# Reading an antibody interface with a DUF2835 protein

The target is a DUF2835 domain-containing protein from Pseudoalteromonadaceae: MQEYFFSMYLDYEQCLDFYNGSIKFVQVVEDGGKRIRFPVIHVRKFVSSIGIRGRFRLCLDEQSAFISLEKIA

The starting binder is an antibody Fv: VH: QVQLVESGGGVVRPGRSLRLSCAASGFTFSDYRMNWVRQAPGKGLEWVAYIYTDANTKYYRDSVKGRFTISRDDSKNTLYLQMNSLRTEDTAVYYCARQTLYRDGENDEIYAIAVWGLGTTVTVSS VL: DIVMTQSPLSLSVTPGEPASISCRSSQSLVAFDGKSFLDWYLQKPGHSPQLLIYLASKRASGVPDRFSGSGSGTEYTLKISRVEAEDVGVYYCMQRFQKPWTFGQGTKLEIK

In silico complex, binder last:
Amino acid sequence: MQEYFFSMYLDYEQCLDFYNGSIKFVQVVEDGGKRIRFPVIHVRKFVSSIGIRGRFRLCLDEQSAFISLEKIA
Amino acid sequence: QVQLVESGGGVVRPGRSLRLSCAASGFTFSDYRMNWVRQAPGKGLEWVAYIYTDANTKYYRDSVKGRFTISRDDSKNTLYLQMNSLRTEDTAVYYCARQTLYRDGENDEIYAIAVWGLGTTVTVSS
Amino acid sequence: DIVMTQSPLSLSVTPGEPASISCRSSQSLVAFDGKSFLDWYLQKPGHSPQLLIYLASKRASGVPDRFSGSGSGTEYTLKISRVEAEDVGVYYCMQRFQKPWTFGQGTKLEIK
């Protein structure tokens, strides 16, 4: 299992773009400096009227397949 | 005062290239999402391209995808539109347009296109 | 792409009289929190467009209160309670619910 930590900020317009299908992927820089891109569908449950703001833990398997995304702060 | 000034328009033959520039002043350019909107002679408005503040997230209307590239240089407060493989249907006045953040109660990240440049004219003809 | 249809396409109004312009979208412009992503613009002759109304009903800064917007879902209306000479130009609705963002055809307003 691979584990990554990062801050994510998506404003309202960015959340709208994945709600309507205009955006397919989010790209973040994790705490160690690695650039990670993953489907925005995994952030759907965190969408609110003020966007998405917080600290997140991403877990991948040994093949770099998605396991989970959790808001930790 | 907030100002957007487009330049780089001209008359070219089909298949040629032009690069439009938009010089921004009176605001912190790097904080704002930018757009290009065009208007063919005697016709309505048509959205062309969008660039986010990260300078990497971009959107295009389908008819210009692969031919046009929107970019920004925040150190020069300048928005660009590189237009390659121009066609006669690209003939228009091109406007640089800034999204403005409207804060409305606790939902404070609502953006709308509220600041427009004067436009620069692109004519593509045989 | 979301198609925006305005009516009428041309409007001739006696000064002081009201005007109404409608805009229909090919699909709902309502987001996950109930906001309608429909904006109205005026382009005066020889000028760049100017924002009048955003989110269907909110007036942009400096826009006179004789301008009002309403509607939800797929049907939206711009009203001018008393038309003045400076209101001459072409009115556009624009959806910014989904990229590509699209405009209506425009409604030309003239004074009788």

Binder residues are marked VH or VL, and numbering runs sequentially along each chain. The structures are computed, so read every binding effect as a prediction, not a measurement.

The site on the target combines a helical stretch from Y12 to N20 with loop residues D11, S22 and V47 to I50. Target D11, E13 and D17 are acidic, while Y12, C15, L16, Y19 and V47 offer a largely nonpolar surface. Each design alters the working design, the best so far, which begins as the starting Fv.

## VH E109R/VL F32D

Problem: Does VH E109R/VL F32D make this binder stickier to the target?

Solution: No, it is predicted to be less sticky, and the starting design stays. VH E109 in CDR-H3 lies near target D11, so arginine could relieve a repulsion. But VL F32 in CDR-L1 rests against target Y12, C15, Y19 and V47, where aspartate probably fits poorly. The new design has no reliable pose to confirm either idea.

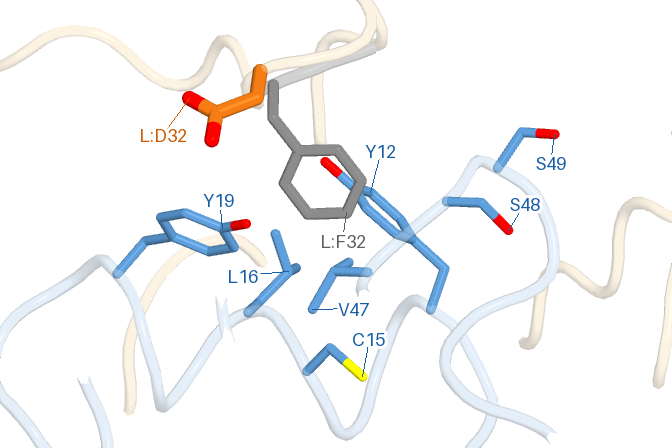
VL F32D near target Y12, C15, Y19 and V47, with the old side chain gray, the new one orange and target residues blue. These views use one predicted model apiece and draw its polar contacts as dashes; some don't hold up in repeat predictions, and the text doesn't count them.

## VH R33Y/VL K99R

Problem: How does VH R33Y/VL K99R change binding?

Solution: It severely erodes predicted binding and is dropped. VH R33 in CDR-H1 forms salt bridges with target D11 and E13, and VL K99 in CDR-L3 pairs with target D17. The new contacts are uncertain. VL K99R keeps its charge while VH R33Y does not, which makes the latter the likelier cause.

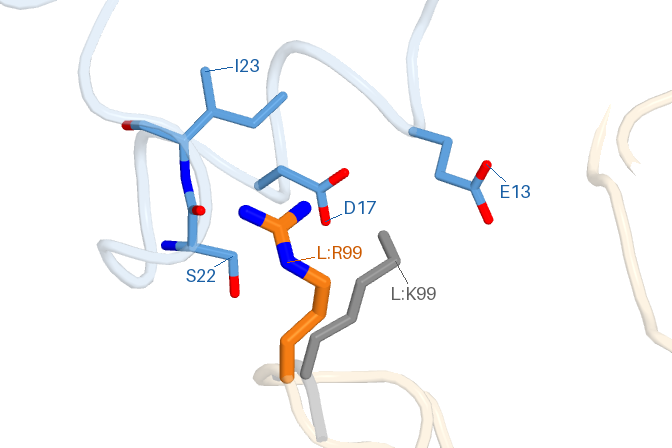
VL K99R laid onto the earlier pose, near target E13, D17 and S22.

## VL F32H/D33V

Problem: Is binding lost with VL F32H/D33V?

Solution: Yes, predicted binding declines, so we keep neither change. VL D33 touches and hydrogen-bonds to target Y12. Valine's side chain cannot make that bond, and histidine is more polar than the VL F32 it replaces. Either could matter, but no dependable arrangement emerges.

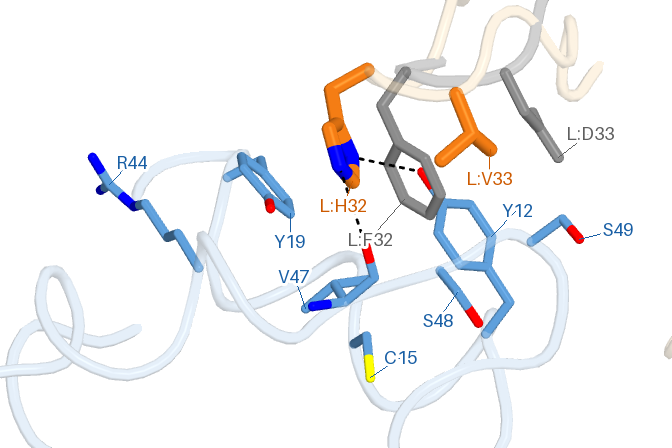
VL F32H/D33V beside target Y12, Y19, V47 and S49.

## VH Y59I/VL F32D

Problem: How would binding shift if the binder took on VH Y59I/VL F32D?

Solution: It is expected to weaken, and the working design stands. VH Y59 in CDR-H2 lies against target S22 and I23; where isoleucine would sit is unresolved. VL F32D has now fared badly with different partners, suggesting that its nonpolar surroundings disfavor a charge, though it is never tested alone.

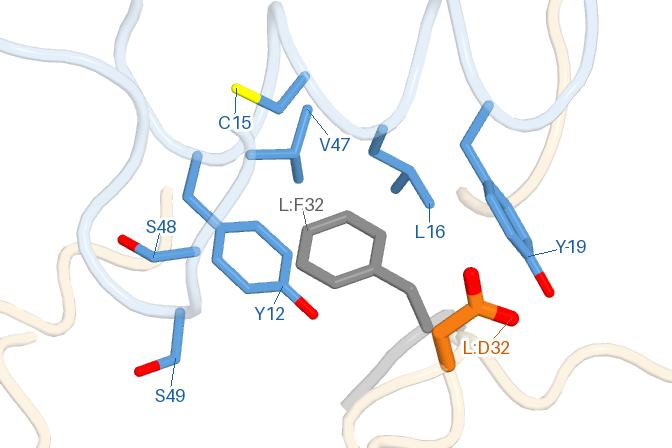
VL F32D superimposed on the earlier pose, among target Y12, C15, Y19 and V47.

## VH Y50K/VL K35L

Problem: Does VH Y50K/VL K35L make the binder stickier?

Solution: No, it is modelled as about equally sticky and is not adopted. In CDR-H2, VH Y50K turns a hydrogen bond to target E13 into a salt bridge. In CDR-L1, VL K35L gives up most of its contact with target Y12. Hydrogen bonds to target Q14 and S22 also disappear elsewhere, so gains and losses may cancel.

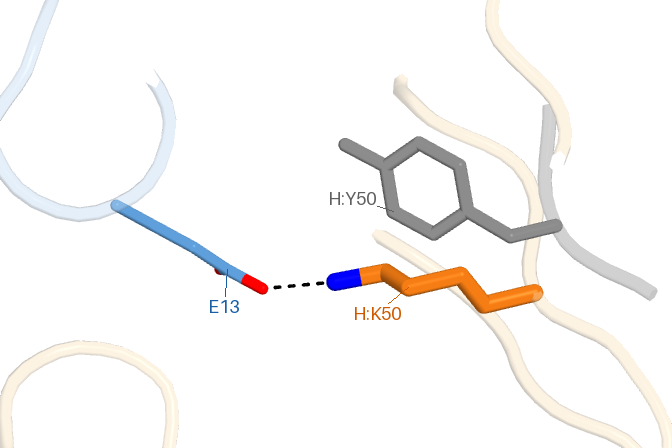
VH Y50K next to target E13.

## VH E109Q/VL F97V

Problem: Briefly, what does VH E109Q/VL F97V do to binding?

Solution: It erodes computed binding, so we leave it behind. VH E109Q removes a negative charge near target D11, which looks harmless. VL F97 in CDR-L3 covers target L16, Y19 and N20, and the smaller valine may fail to fill that space. Without a trustworthy pose, this remains an inference.

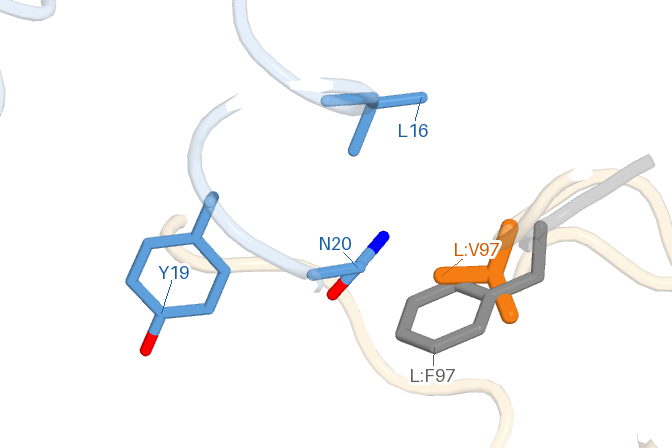
VL F97V with target L16, Y19 and N20.

## VH Y111F/VL D33I

Problem: Is binding lost with VH Y111F/VL D33I?

Solution: No, it is predicted to be roughly preserved, and the working design is unchanged. VH Y111F in CDR-H3 turns a glancing contact with target D11 into a fuller one. VL D33I gives up target Y12, hydrogen bond included, and leans on target S49 instead. That bond seems replaceable, at least in this pairing.

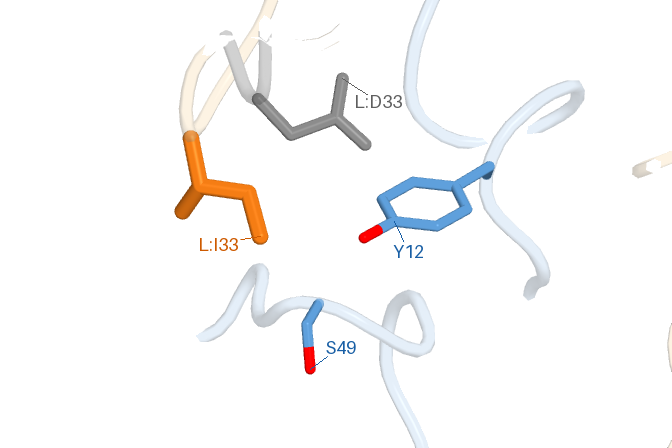
VL D33I with target Y12 and S49.

## VH N107D/I110G

Problem: How would binding shift with VH N107D/I110G?

Solution: It is expected to hold about steady, and neither change is kept. In CDR-H3, VH N107 grazes target S49 and I50, while VH I110 rests on target Y12. Neither replacement keeps a lasting contact, suggesting that these interactions contribute little here.

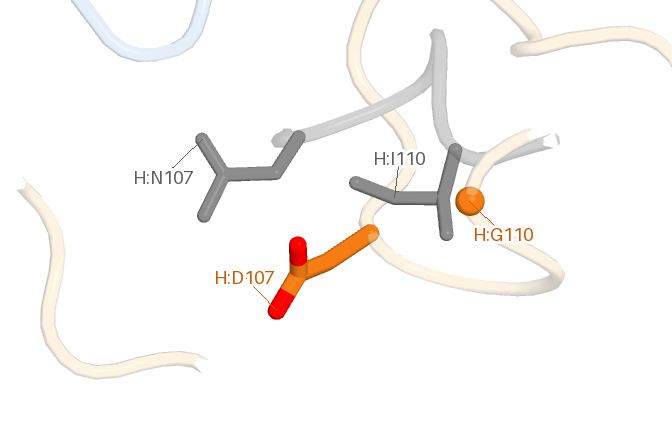
VH N107D/I110G with the old binder laid onto the new pose and no target residue close enough to draw.

## VH Y52R/VL Q98K

Problem: Does VH Y52R/VL Q98K make the binder stickier?

Solution: Yes, it is predicted to be far stickier, and it becomes the working design. VH Y52 in CDR-H2 touches and hydrogen-bonds to target Q14; arginine instead forms salt bridges with target D11 and E13. In CDR-L3, VL Q98K retains its contact with target N20 and its hydrogen bond to that residue's backbone. A long, positive side chain reaching neighboring acids plausibly explains the gain, although the two changes are not tested separately.

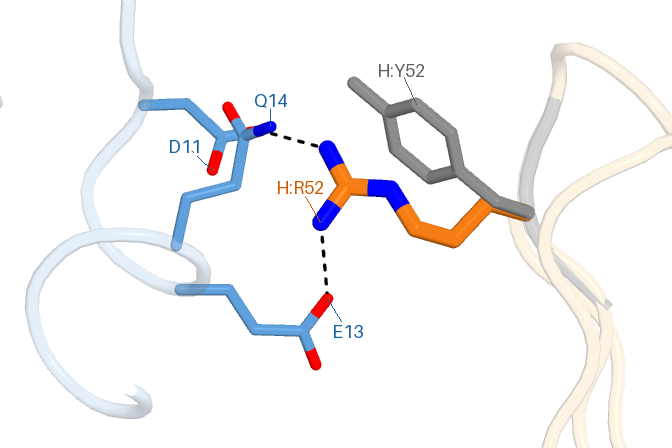
VH Y52R near target D11, E13 and Q14, with the old binder laid onto the new pose.

## VL V30W/A31L

Problem: In short, how does VL V30W/A31L affect binding?

Solution: It sharply erodes predicted binding and is discarded. In CDR-L1, VL V30 only brushes target Y19, and VL A31 skims target Y12, L16 and Y19. Light contact need not mean spare room: the larger side chains may crowd the helix or distort the binder's loop, though their placement is uncertain.

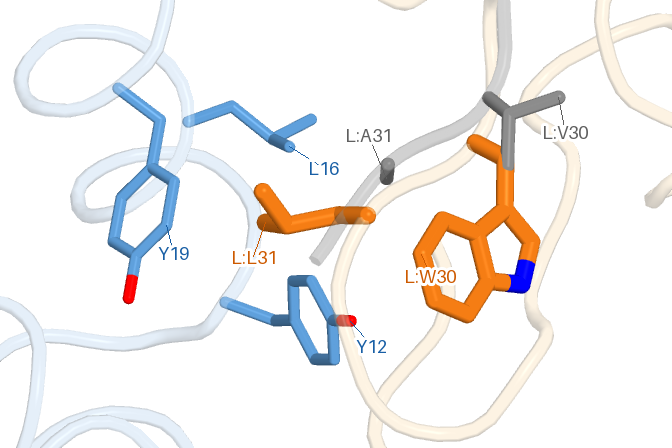
VL V30W/A31L beside target Y12, L16 and Y19.

## VL K98N/W101Q

Problem: Is binding lost with VL K98N/W101Q?

Solution: Yes, modelled binding declines steeply, so the working design stays. Asparagine may be too short to reach the backbone of target N20 as VL K98 does. VL W101 now hardly meets target E13, but its ring might support CDR-L3. No clear pose emerges to distinguish these possibilities.

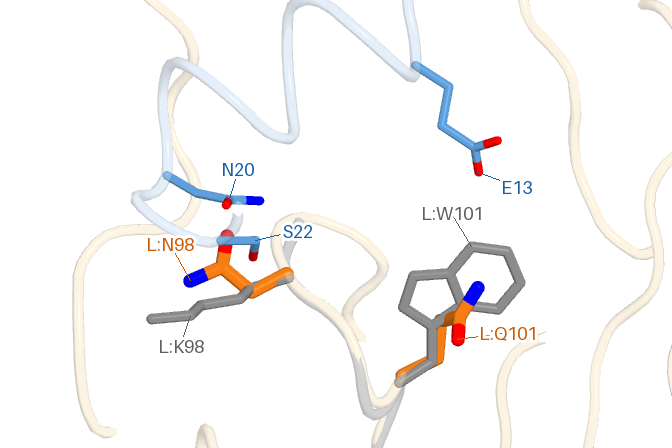
VL K98N/W101Q laid onto the earlier pose, near target E13, N20 and S22.

## VH D108G/VL A31S

Problem: How would binding shift if the binder took on VH D108G/VL A31S?

Solution: It is expected to strengthen, and both changes join the working design. VL A31S turns a faint contact into a hydrogen bond with target Y12, and neighboring VL F32 gains contact with target S48. In CDR-H3, VH D108G loses a hydrogen bond to target S49 and only grazes S49 and I50. Serine's small hydroxyl may suit a tight space, while glycine may relax its loop; either could contribute.

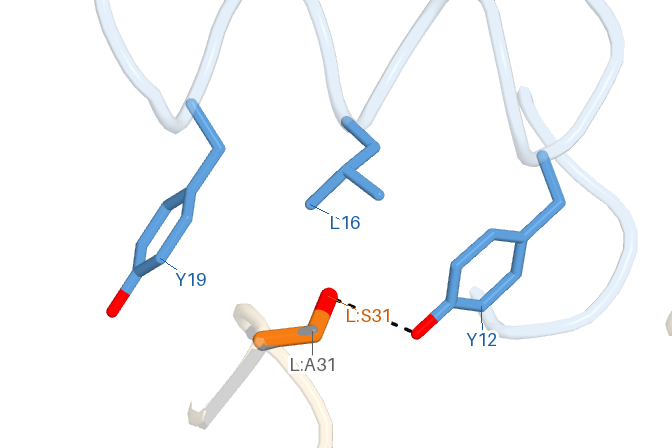
VL A31S with target Y12, L16 and Y19.

## VH R52G/VL K99S

Problem: Does VH R52G/VL K99S make the binder stickier?

Solution: No, it is predicted to be far less sticky and is set aside. In the working design, VH R52 pairs with target D11 and E13, and VL K99 with target E13 and D17. The new complex is poorly defined, but stripping positive charge from opposite these acids is a likely cause.

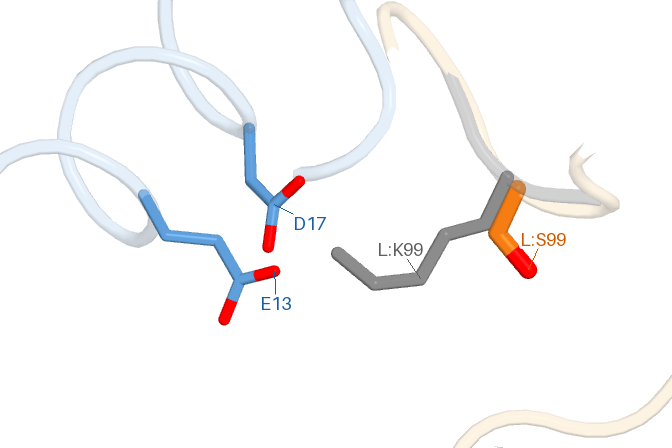
VL K99S superimposed on the earlier pose, beside target E13 and D17.

## VH D104E/VL F32L

Problem: Put simply, what does VH D104E/VL F32L do to binding?

Solution: It greatly erodes computed binding, and we keep neither change. VH D104 in CDR-H3 has no persistent target contact, whereas VL F32 nestles among target Y12, C15, L16, Y19, V47 and S48. Leucine is also nonpolar, so the broad, flat ring may be what matters. The new pose is uncertain, however, and VH D104E could affect its own loop.

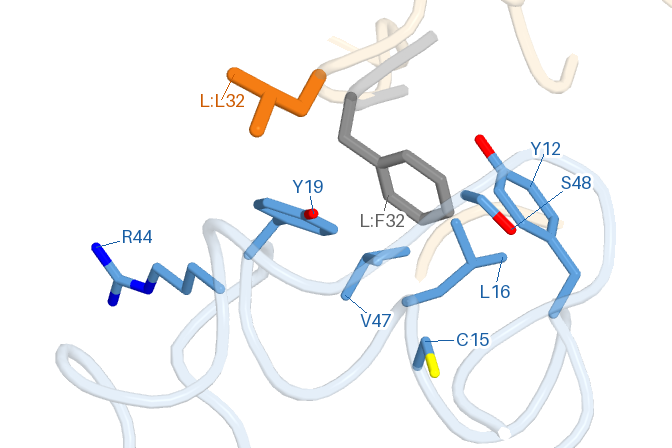
VL F32L among target Y12, C15, L16, Y19, V47 and S48.

## VH R52H/VL D33G

Problem: Is binding lost with VH R52H/VL D33G?

Solution: Yes, predicted binding falls a long way, and the working design stands. Histidine, shorter and mostly neutral, probably cannot reproduce the salt bridges from VH R52 to target D11 and E13. VL D33G removes the side chain bonded to target Y12. That bond looked replaceable earlier, but glycine could also loosen CDR-L1, and no reliable structure settles the matter.

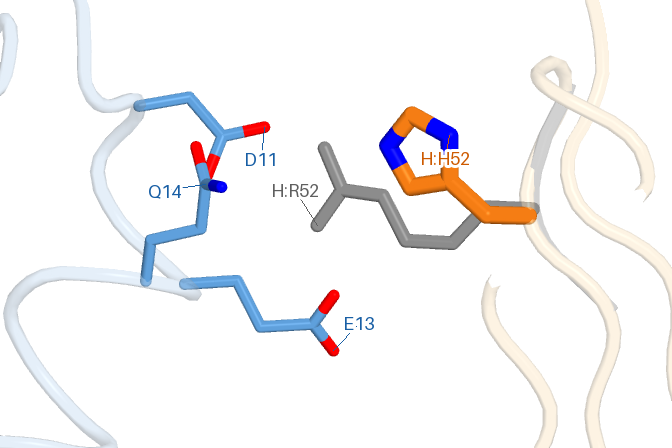
VH R52H laid onto the earlier pose, near target D11, E13 and Q14.

## VH N107H/VL K99Y

Problem: How would binding shift with VH N107H/VL K99Y?

Solution: It is expected to weaken, so the pair is dropped. VH N107H preserves contact with target I50. VL K99Y trades salt bridges with target E13 and D17 for faint contact with target D17 and S22. A new hydrogen bond from VH Y59 to target D17 apparently fails to compensate.

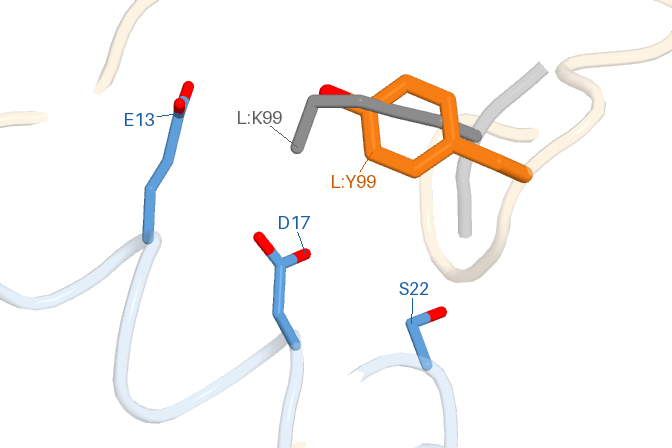
VL K99Y with target E13, D17 and S22.

## VH G108Q/VL K99D

Problem: Does VH G108Q/VL K99D make the binder stickier?

Solution: No, it is modelled as far less sticky and is not kept. VH G108Q goes from grazing target S49 to resting against it and hydrogen-bonding to its backbone. VL K99D, however, loses its salt bridges and holds no stable contact. Reversing the charge opposite target E13 and D17 probably outweighs the added bond.

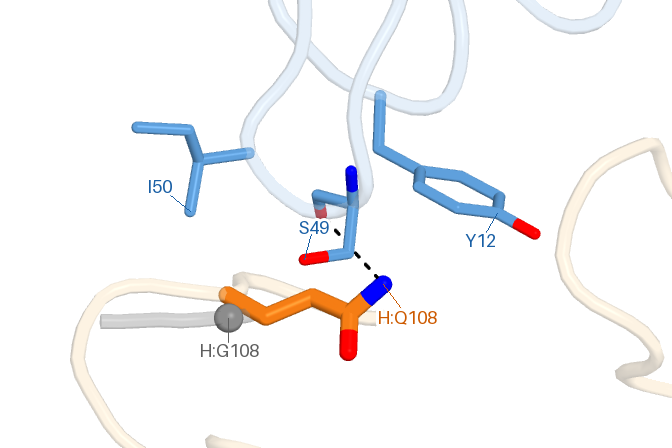
VH G108Q near target Y12, S49 and I50.

## VH Y52R/D108G with VL A31S/Q98K

The best design overall carries these four changes: VH: QVQLVESGGGVVRPGRSLRLSCAASGFTFSDYRMNWVRQAPGKGLEWVAYIRTDANTKYYRDSVKGRFTISRDDSKNTLYLQMNSLRTEDTAVYYCARQTLYRDGENGEIYAIAVWGLGTTVTVSS VL: DIVMTQSPLSLSVTPGEPASISCRSSQSLVSFDGKSFLDWYLQKPGHSPQLLIYLASKRASGVPDRFSGSGSGTEYTLKISRVEAEDVGVYYCMQRFKKPWTFGQGTKLEIK

It is predicted to bind far better than the starting Fv, with moderate confidence in the modelled interface.

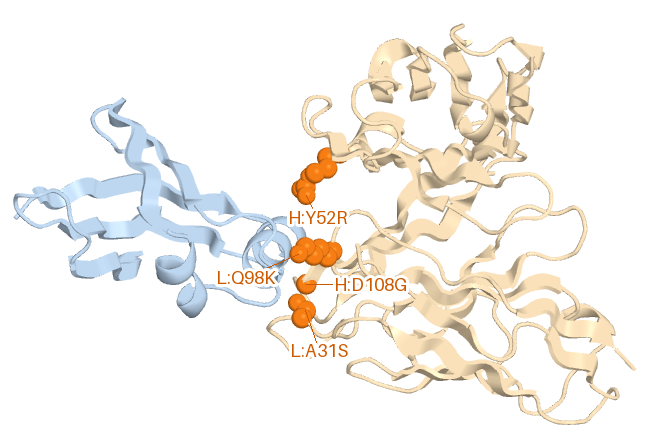
The final complex, with the target pale blue, the binder pale orange and side chains that differ from the start as orange spheres.

## What this target wants from a binder

The predictions favor positive side chains facing the target's acids: VH R33 and R52 at target D11 and E13, and VL K99 at target E13 and D17. An extra salt bridge is no guarantee, as the design containing VH Y50K shows.

They also favor aromatic rings on the nonpolar surface around target Y12, L16 and Y19, supplied by VL F32 and F97 alongside the untested VL F37. Nearby, they favor a small hydrogen-bonding residue, VL S31, at target Y12, and a long donor, VL K98, at the backbone of target N20. The CDR-H3 contacts appear more negotiable.

Because the changes come in pairs, each preference is an inference. On that basis, the predictions argue against removing or reversing those positive charges, replacing the VL F32 or F97 rings with smaller or more polar side chains, adding bulk at VL 30 and 31, or giving up VL K98 and W101 together.